# Single replacements in a nanobody facing an acidic, arginine-studded site

One phenylalanine gave this site its character: an exposed aromatic ring with a leucine close by, in a surface otherwise dominated by aspartates and arginines. It belonged to an AbrB/MazE/SpoVT family DNA-binding domain-containing protein from Methanosarcinales.

Target sequence: MVDNEVKDFINREDRDFRVCTSCSGPVLVPLDMARAKPSDIEIKVGDNTLFVSIVMARYTRRIHKSMLDQYMWLLENGQGCELD

The phenylalanine is F51, on a strand with N48 and T49; E42 is also in a strand. Its leucine neighbour, L31, lies in a loop with D32, R35 and A36. Another loop carries D14, R15 and D16, just after the helical N11, and D47 completes the acidic surroundings.

The binder was a nanobody, numbered here sequentially along its chain.

Starting binder sequence: QVQLQESGGGLVQAGGSLTLSCAVSGLVSSVKVMGWFRQAPGKEREFVAAIRWASGSTYYTDSVKGRFTISRDNAKNTVFLQMNSLKPEDTAVYYCAALRYNLGDLRRGPDEYDYWGQGTQVTVSS

In silico complex, binder last:
């Protein structure tokens, strides 16, 4: 399940995104920041693809707006650690 | 697997026009971005233009803006490069390329594209 706010954001951005793990928890980022892996789960969102790391898919069934909020925080404050 | 085949190259006088085609076959549903690159003798392969397959958004390198138009025919799985007002410095082998990811910036280097055609020669005489 992908929150409507996340779907709307991806559609407005018109590009592919990935949900991955940061040291501050799960985060939604564009593929420019973290490229998809062969093991990722693919979810279609309009004309774009949302990639979800297999690790994240194991622990959550919902792509929550909080993961988008974490991305916005990253943009404002800089990337402090690696993205998985 | 995606296969790309360019056609439409040839010899043309400066100021002339030429249309290149790139036929896309195989797993065409996996293609998110199509691009055109060119390589002049003794030079590196350089970005010319790209198009997002679904939305139709385009990007052009500065030296071709206003002269070249990238377009697509989704029904025929074909991408075109309409080249107008051709100059001798446009002489190169032209390649189409396909990218499986819809990235935020369409201007990408050749190493980021997943599939390539064999190229078609364009020669512009003075």
């Amino acid at each position: 399940m992908v929150d409507n706010e996340v779907k709307d954001f991806i559609n407005r951005e018109d590009r592919d995104f990935r949900v991955c793990t940061s040291c501050s928890g799960p985060v939604l980022v564009p593929l420019d920041m973290a490229r998809a892996k062969p093991s990722d789960i693919e979810i279609k969102v309009g004309d774009n693809t949302l990639f979800v790391s297999i690790v994240m898919a194991r622990y959550t069934r919902r792509i929550h707006k909080s993961m988008l909020d974490q991305y916005m925080w990253l943009l404002e404050n800089g990337q402090g650690c690696e993205l998985d | 697997q995606v296969q790309l085949q360019e056609s439409g190259g040839g010899l043309v006088q400066a100021g002339g026009s030429l249309t290149l085609s790139c036929a896309v076959s195989g797993l065409v549903s996996s293609v998110k971005v199509m691009g055109w690159f060119r390589q002049a003798p003794g030079k590196e392969r350089e970005f010319v233009a790209a198009i997002r397959w679904a939305s139709g958004s385009t990007y052009y390198t500065d030296s071709v803006k206003g002269r070249f138009t990238i377009s697509r025919d989704n029904a025929k799985n074909t991408v075109f490069l309409q080249m107008n007002s051709l100059k001798p410095e446009d002489t190169a082998v032209y390649y189409c390329a396909a990218l499986r990811y819809n990235l935020g910036d369409l201007r990408r280097g050749p190493d980021e594209y997943d599939y390539w055609g064999q190229g078609t020669q364009v020669t512009v005489s003075s």

In the starting model, K32 of CDR1 formed a salt bridge with target D16 and a hydrogen bond to T49. In CDR2, A54 rested against D47 and S55 hydrogen-bonded to D14. CDR3 supplied the rest: Y101 lay against L31 and F51, N102 bonded around D14, D16 and N48, L103 met L31, R108 paired with D32, and E112 paired with R35.

Structures and outcomes alike were computed: a prediction model, not a laboratory assay, judged every variant. Each was compared with the best design so far.

## Y101N

The predicted consequence of Y101N was greatly weakened binding, so the starting design was kept. Y101, in CDR3, had set its aromatic ring against target residues L31 and F51. The variant could not be placed reliably on the target, so the contacts of N101 are unknown. A plausible reason is that asparagine, smaller and polar, was a poor substitute for a ring on a greasy patch.

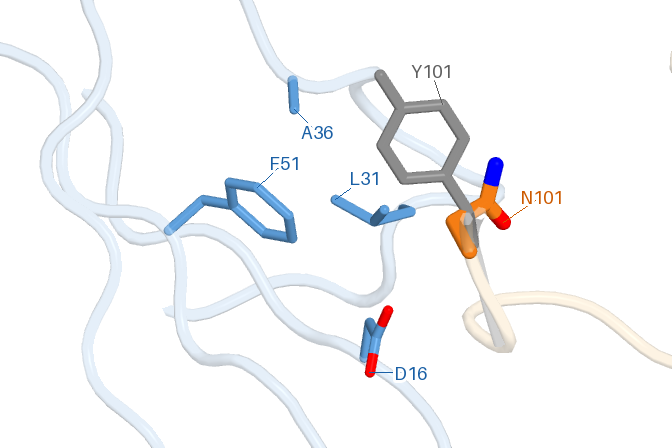
Close-up of Y101N, with the variant laid onto the earlier design's pose and target residues D16, L31, A36 and F51 drawn; the old side chain is gray, the new one orange and the target blue. Throughout, dashed lines are the polar contacts of just the one model drawn; the discussion ignores those that don't recur across predictions.

## E112D

Taken alone, the E112D variant was predicted to bind the target far more tightly than the best design so far, and it took that place. Residue 112 sits late in CDR3. Glutamate had formed a salt bridge with target R35, and aspartate, with the same charge on a shorter side chain, formed it too. The listed contacts therefore do not explain the size of the gain; the shorter reach may have suited the loop better, but that is only a guess.

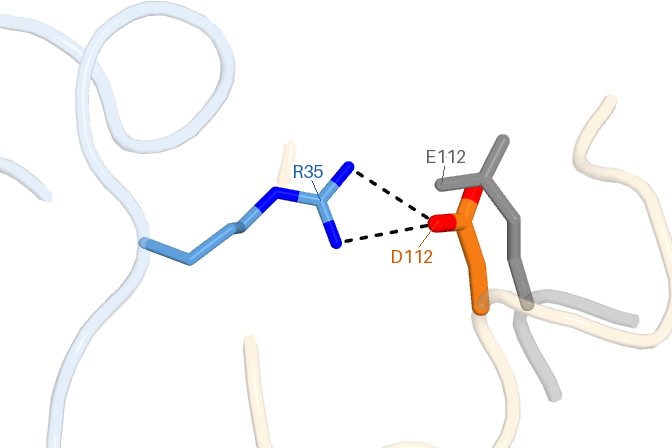
Close-up of E112D, with target residue R35 drawn.

## S55R

Consider S55R, which was predicted to improve binding by a plain margin; it was carried forward on top of E112D. Position 55 is in CDR2. Its serine had bonded to D14 in the starting model but held no steady contact in the E112D model. The new arginine lay against D14 and formed salt bridges with D14 and D47. Nearby, binder R52 gained hydrogen bonds to the backbone of D47 and to N48. The likely reason is charge: a positive side chain had arrived between two target acids.

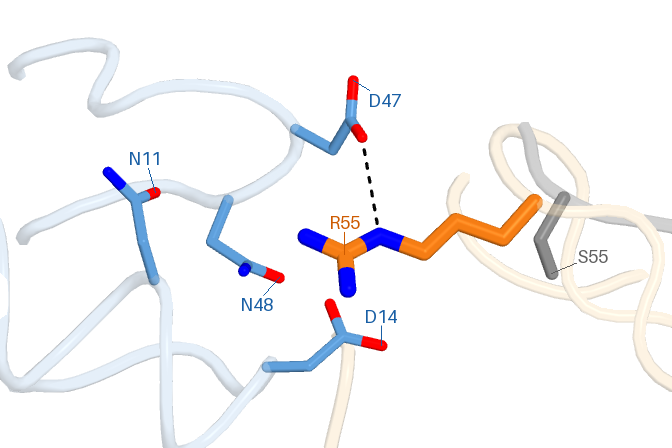
Close-up of S55R, with target residues N11, D14, D47 and N48 drawn.

## N102R

The binder was altered by N102R, and its modelled grip on the target was thereby greatly loosened; the best design so far stayed as it was. N102, in CDR3, had been heavily engaged. Its side chain bonded to the backbone of D14, hydrogen bonds also reached D14 and N48, its backbone bonded to D16, and it rested against R15. No dependable placement was found for the variant, so what became of these contacts is unknown. Arginine's greater bulk probably did not fit where the compact asparagine had been.

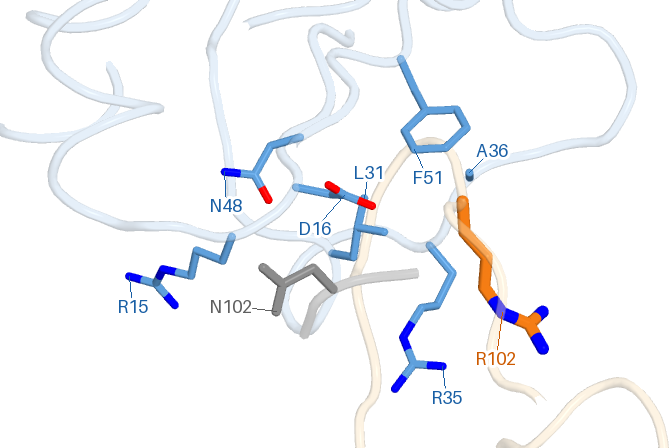
Close-up of N102R, with the variant laid onto the earlier design's pose and target residues R15, D16, L31, R35, A36, N48 and F51 drawn.

## L103G

After L103G, the binder showed a large computed loss in affinity relative to the best design so far, and the leucine was retained. L103, next along CDR3, had covered target residues L31 and R35. Glycine kept only a backbone hydrogen bond to R15. Elsewhere, R55 gained a bond to the backbone of N11, while D112 lost its salt bridge with R35. The missing hydrophobic side chain probably mattered, though the lost salt bridge may have contributed.

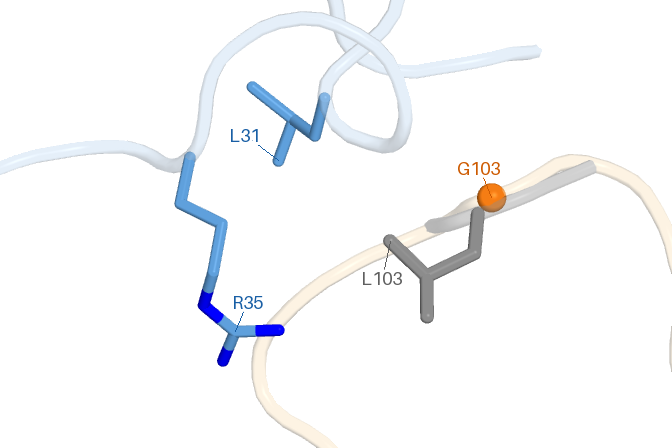
Close-up of L103G, with target residues L31 and R35 drawn.

## N102A

The expected consequence of N102A was, again, severely weakened binding, and the replacement was not kept. Alanine removed the amide that had bonded to the backbone of target D14, while leaving a small side chain in CDR3. The model offered no trustworthy pose, so it is unclear whether the backbone bonds to D16 survived. Since alanine is no larger than asparagine, bulk cannot be the complaint here; the loss of hydrogen-bonding ability is the more likely one.

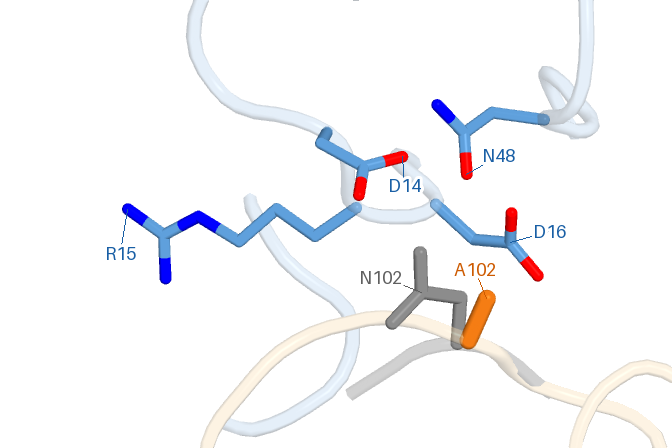
Close-up of N102A, with the variant laid onto the earlier design's pose and target residues D14, R15, D16 and N48 drawn.

## N102D

Taken alone, the N102D variant was predicted to bind the target far less tightly than the best design so far, which remained unchanged. Aspartate is close to asparagine in size but carries a negative charge. Asparagine had worked among D14, D16 and N48, with R15 alongside. Once more the complex could not be modelled with confidence. The inference is that a negative charge was unwelcome beside two target acids, even with an arginine within reach.

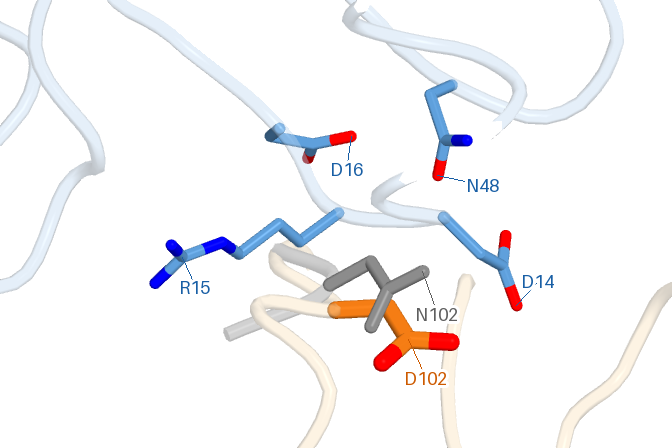
Close-up of N102D, with the variant laid onto the earlier design's pose and target residues D14, R15, D16 and N48 drawn.

## L103I

Consider L103I, which was predicted to worsen binding severely; leucine stayed in place. The replacement was conservative, exchanging one hydrophobic side chain for another of the same size at the CDR3 position facing target L31 and R35. Even so, the variant had no reliable pose, and no contacts can be cited to explain the result. Isoleucine branches closer to the backbone, so side-chain shape may have mattered as well as greasiness.

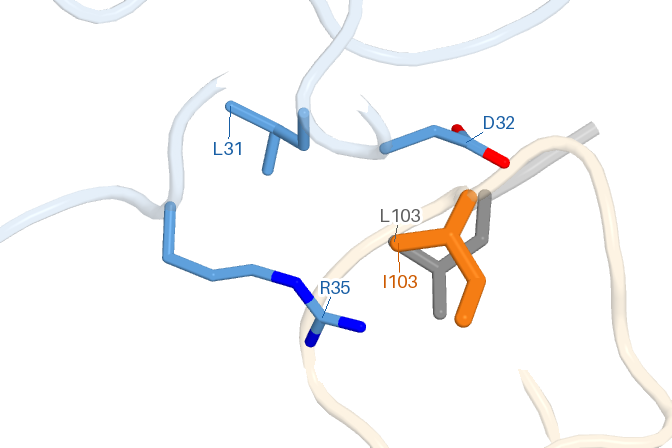
Close-up of L103I, with target residues L31, D32 and R35 drawn.

## R108L

The binder was altered by R108L, and its modelled grip was thereby loosened, plainly though not drastically; R108 was kept. This CDR3 arginine had formed a salt bridge with target D32 while sitting close to the like-charged R35. Leucine made no steady contact. The backbones of G104 and D105 gained hydrogen bonds to D32, but R52 lost its bonds to N48 and the backbone of D47, and R100 lost a salt bridge with E42. Losing the charge pairing with D32 probably outweighed any relief from the nearby R35.

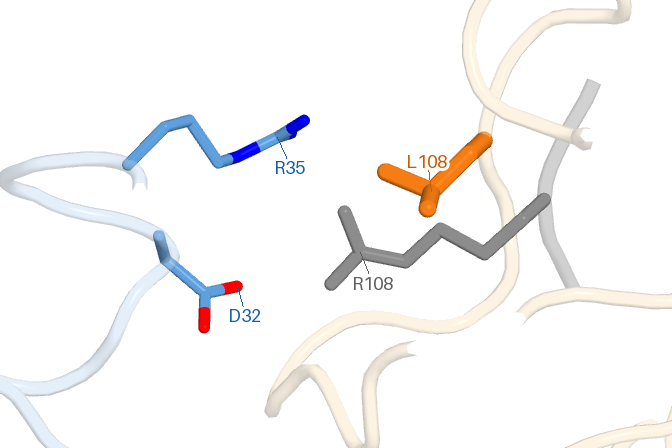
Close-up of R108L, with target residues D32 and R35 drawn.

## L103W

After L103W, the binder showed a large predicted loss in affinity relative to the best design so far, so the replacement was dropped. Tryptophan is hydrophobic and aromatic, which might seem suited to covering L31 and the side chain of R35 on the target. Yet the model could not settle on a pose, leaving the new contacts unknown. The side chain's size is a reasonable suspect, since it is much larger than leucine.

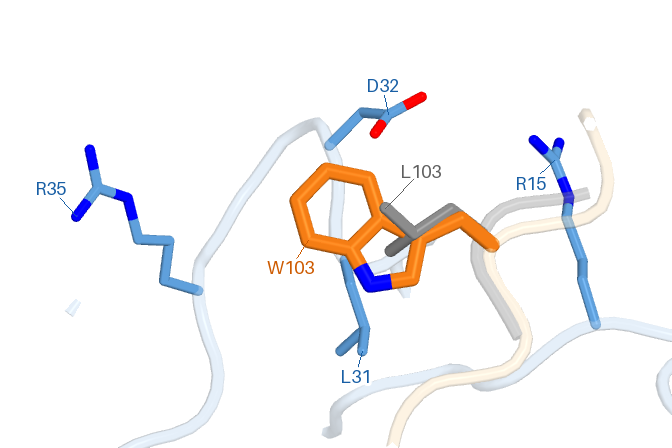
Close-up of L103W, with target residues R15, L31, D32 and R35 drawn.

## R55E

The computed consequence of R55E was greatly weakened binding, and R55 was retained. In CDR2, this arginine had formed salt bridges with target D14 and D47. Glutamate reversed the charge, and the variant could not be placed with any assurance. The natural inference is repulsion, with a negative side chain turned towards two aspartates.

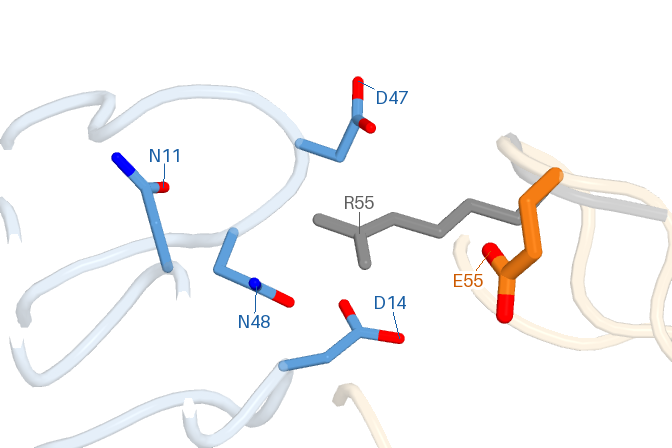
Close-up of R55E, with the variant laid onto the earlier design's pose and target residues N11, D14, D47 and N48 drawn.

## R100S

Taken alone, the R100S variant was predicted to bind the target about as tightly as the best design so far, which was left unchanged. R100, at the start of the CDR3 contact region, had formed a salt bridge with target E42. Serine gave that up for a marginal contact with D16. The bridge to E42 therefore seems to have contributed little in the model, perhaps because a charge pair on a protein surface can be offset by water.

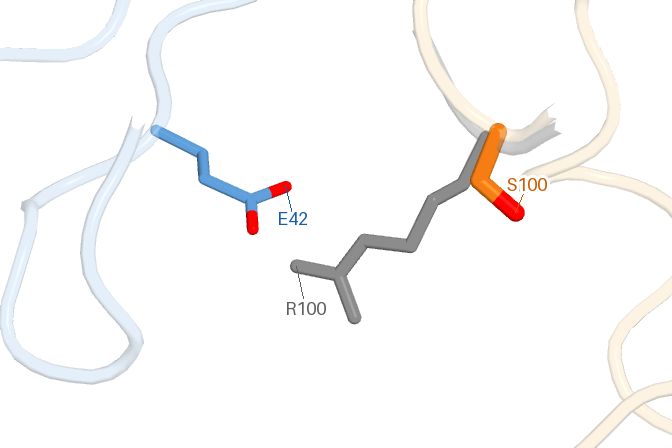
Close-up of R100S, with target residue E42 drawn.

## R108I

Consider R108I, which was predicted to worsen binding by a large margin; the arginine stayed. As with leucine, isoleucine removed the salt bridge with target D32 and found no steady contact of its own. R52 again lost its bonds to N48 and the backbone of D47. An uncharged side chain could not answer D32, which fits both variants, though the contacts do not show why isoleucine fared worse than leucine.

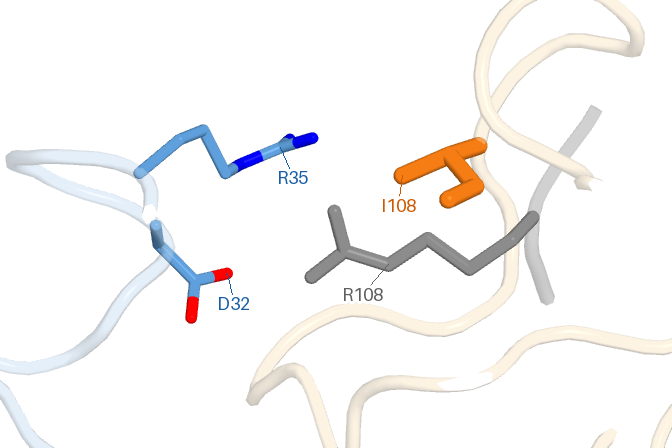
Close-up of R108I, with target residues D32 and R35 drawn.

## G104D

The binder was altered by G104D, and its modelled grip on the target was thereby greatly loosened; the glycine was kept. G104, in CDR3, had only grazed D14 and R15. Aspartate formed a salt bridge with R15 and lay against R15 and D32, with a backbone hydrogen bond to D32, but its charge also sat near that acid. R52 lost its bonds to N48 and the D47 backbone, and R100 its bridge to E42. Adding a side chain here probably cost more than the new salt bridge returned.

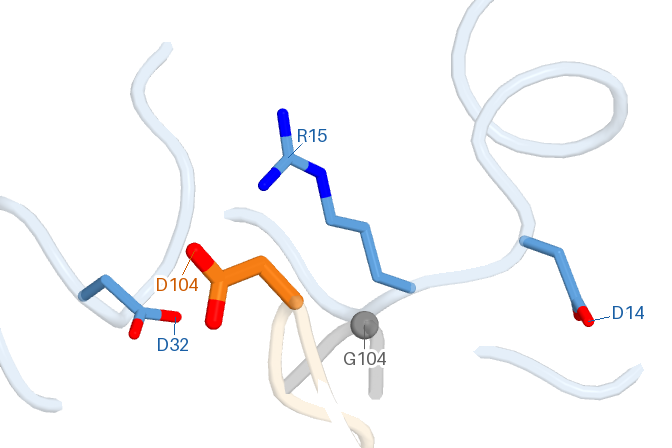
Close-up of G104D, with target residues D14, R15 and D32 drawn.

## R52T

After R52T, the binder showed a large predicted loss in affinity relative to the best design so far, and R52 was retained. This CDR2 arginine had formed a salt bridge with target D14 and hydrogen bonds to N48 and the backbone of D47. Threonine held no steady contact, and the R100 bridge to E42 disappeared as well. The short, uncharged side chain probably could not replace arginine's charge and reach.

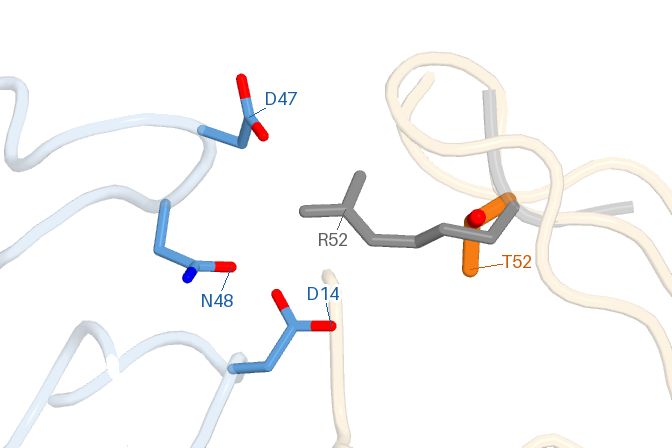
Close-up of R52T, with target residues D14, D47 and N48 drawn.

## G104R

The predicted consequence of G104R was severely weakened binding, so glycine again remained. The new arginine lay against target R15, whose like charge opposed it, while its backbone hydrogen-bonded to D32. The bonds from R52 to N48 and the D47 backbone were lost, as was the R100 bridge to E42. Since both an acid and a base had now fared badly, the presence of any sizeable side chain at 104 is a likelier culprit than the sign of its charge.

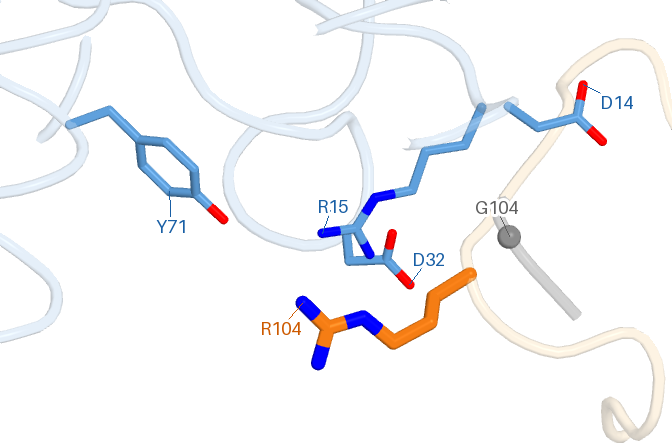
Close-up of G104R, with target residues D14, R15, D32 and Y71 drawn.

## L103Y

Taken alone, the L103Y variant was predicted to bind the target more tightly than the best design so far, by a plain margin, and it became the new best. Tyrosine covered the same two target residues as leucine, L31 and R35. Around it, K32 came to rest against N48, and R55 gained a hydrogen bond to the backbone of N11. An aromatic ring smaller than tryptophan's may have suited this leucine and arginine pair, although the gains elsewhere could also have helped.

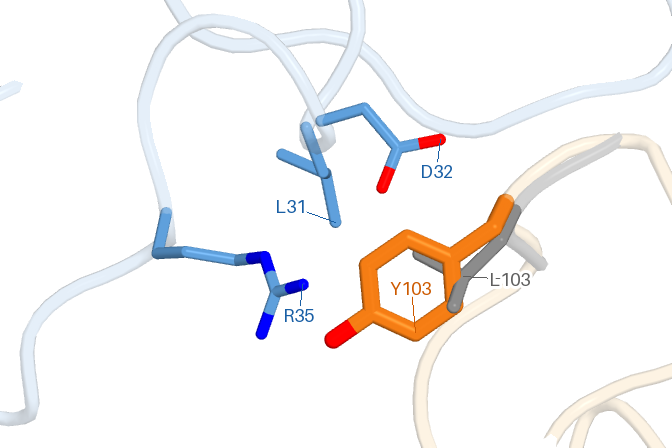
Close-up of L103Y, with target residues L31, D32 and R35 drawn.

## The combined design

The overall best design carried E112D, S55R and L103Y. It was predicted to bind far better than the starting design, through a confidently modelled interface. Whether it binds in reality is unknown.

Final binder sequence: QVQLQESGGGLVQAGGSLTLSCAVSGLVSSVKVMGWFRQAPGKEREFVAAIRWARGSTYYTDSVKGRFTISRDNAKNTVFLQMNSLKPEDTAVYYCAALRYNYGDLRRGPDDYDYWGQGTQVTVSS

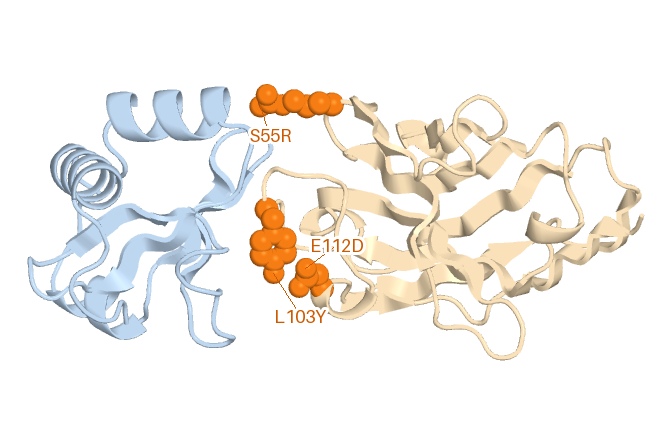
The whole final complex, with the target in pale blue, the binder in pale orange and the side chains that differ from the start shown as orange spheres.

## What this target wants from a binder

The predictions favored positive side chains in CDR2 facing the target's acids. Arginine at 52 and 55 answered D14, D47 and N48; threonine at 52 and glutamate at 55 were both costly. In CDR3, R108 did similar work against D32, and neither leucine nor isoleucine replaced it. Not every charge pair mattered equally, however: R100 could become serine with little predicted change.

The greasy patch favored an aromatic ring at 101, where asparagine failed against L31 and F51. Position 103 favored tyrosine over leucine, while glycine, isoleucine and tryptophan all fared badly, so both size and shape seem to count. Between these positions, N102 tolerated none of its three replacements, which suggests a need for a compact, neutral side chain able to hydrogen-bond beside D14. Position 104 favored glycine over either charged side chain tried.

At 112, the predictions favored an acid to meet R35, with aspartate well ahead of glutamate for reasons the contacts do not reveal. What to avoid follows from the same results: negative charge near D14 and D47, uncharged side chains opposite D32, and added bulk at 102 or 104.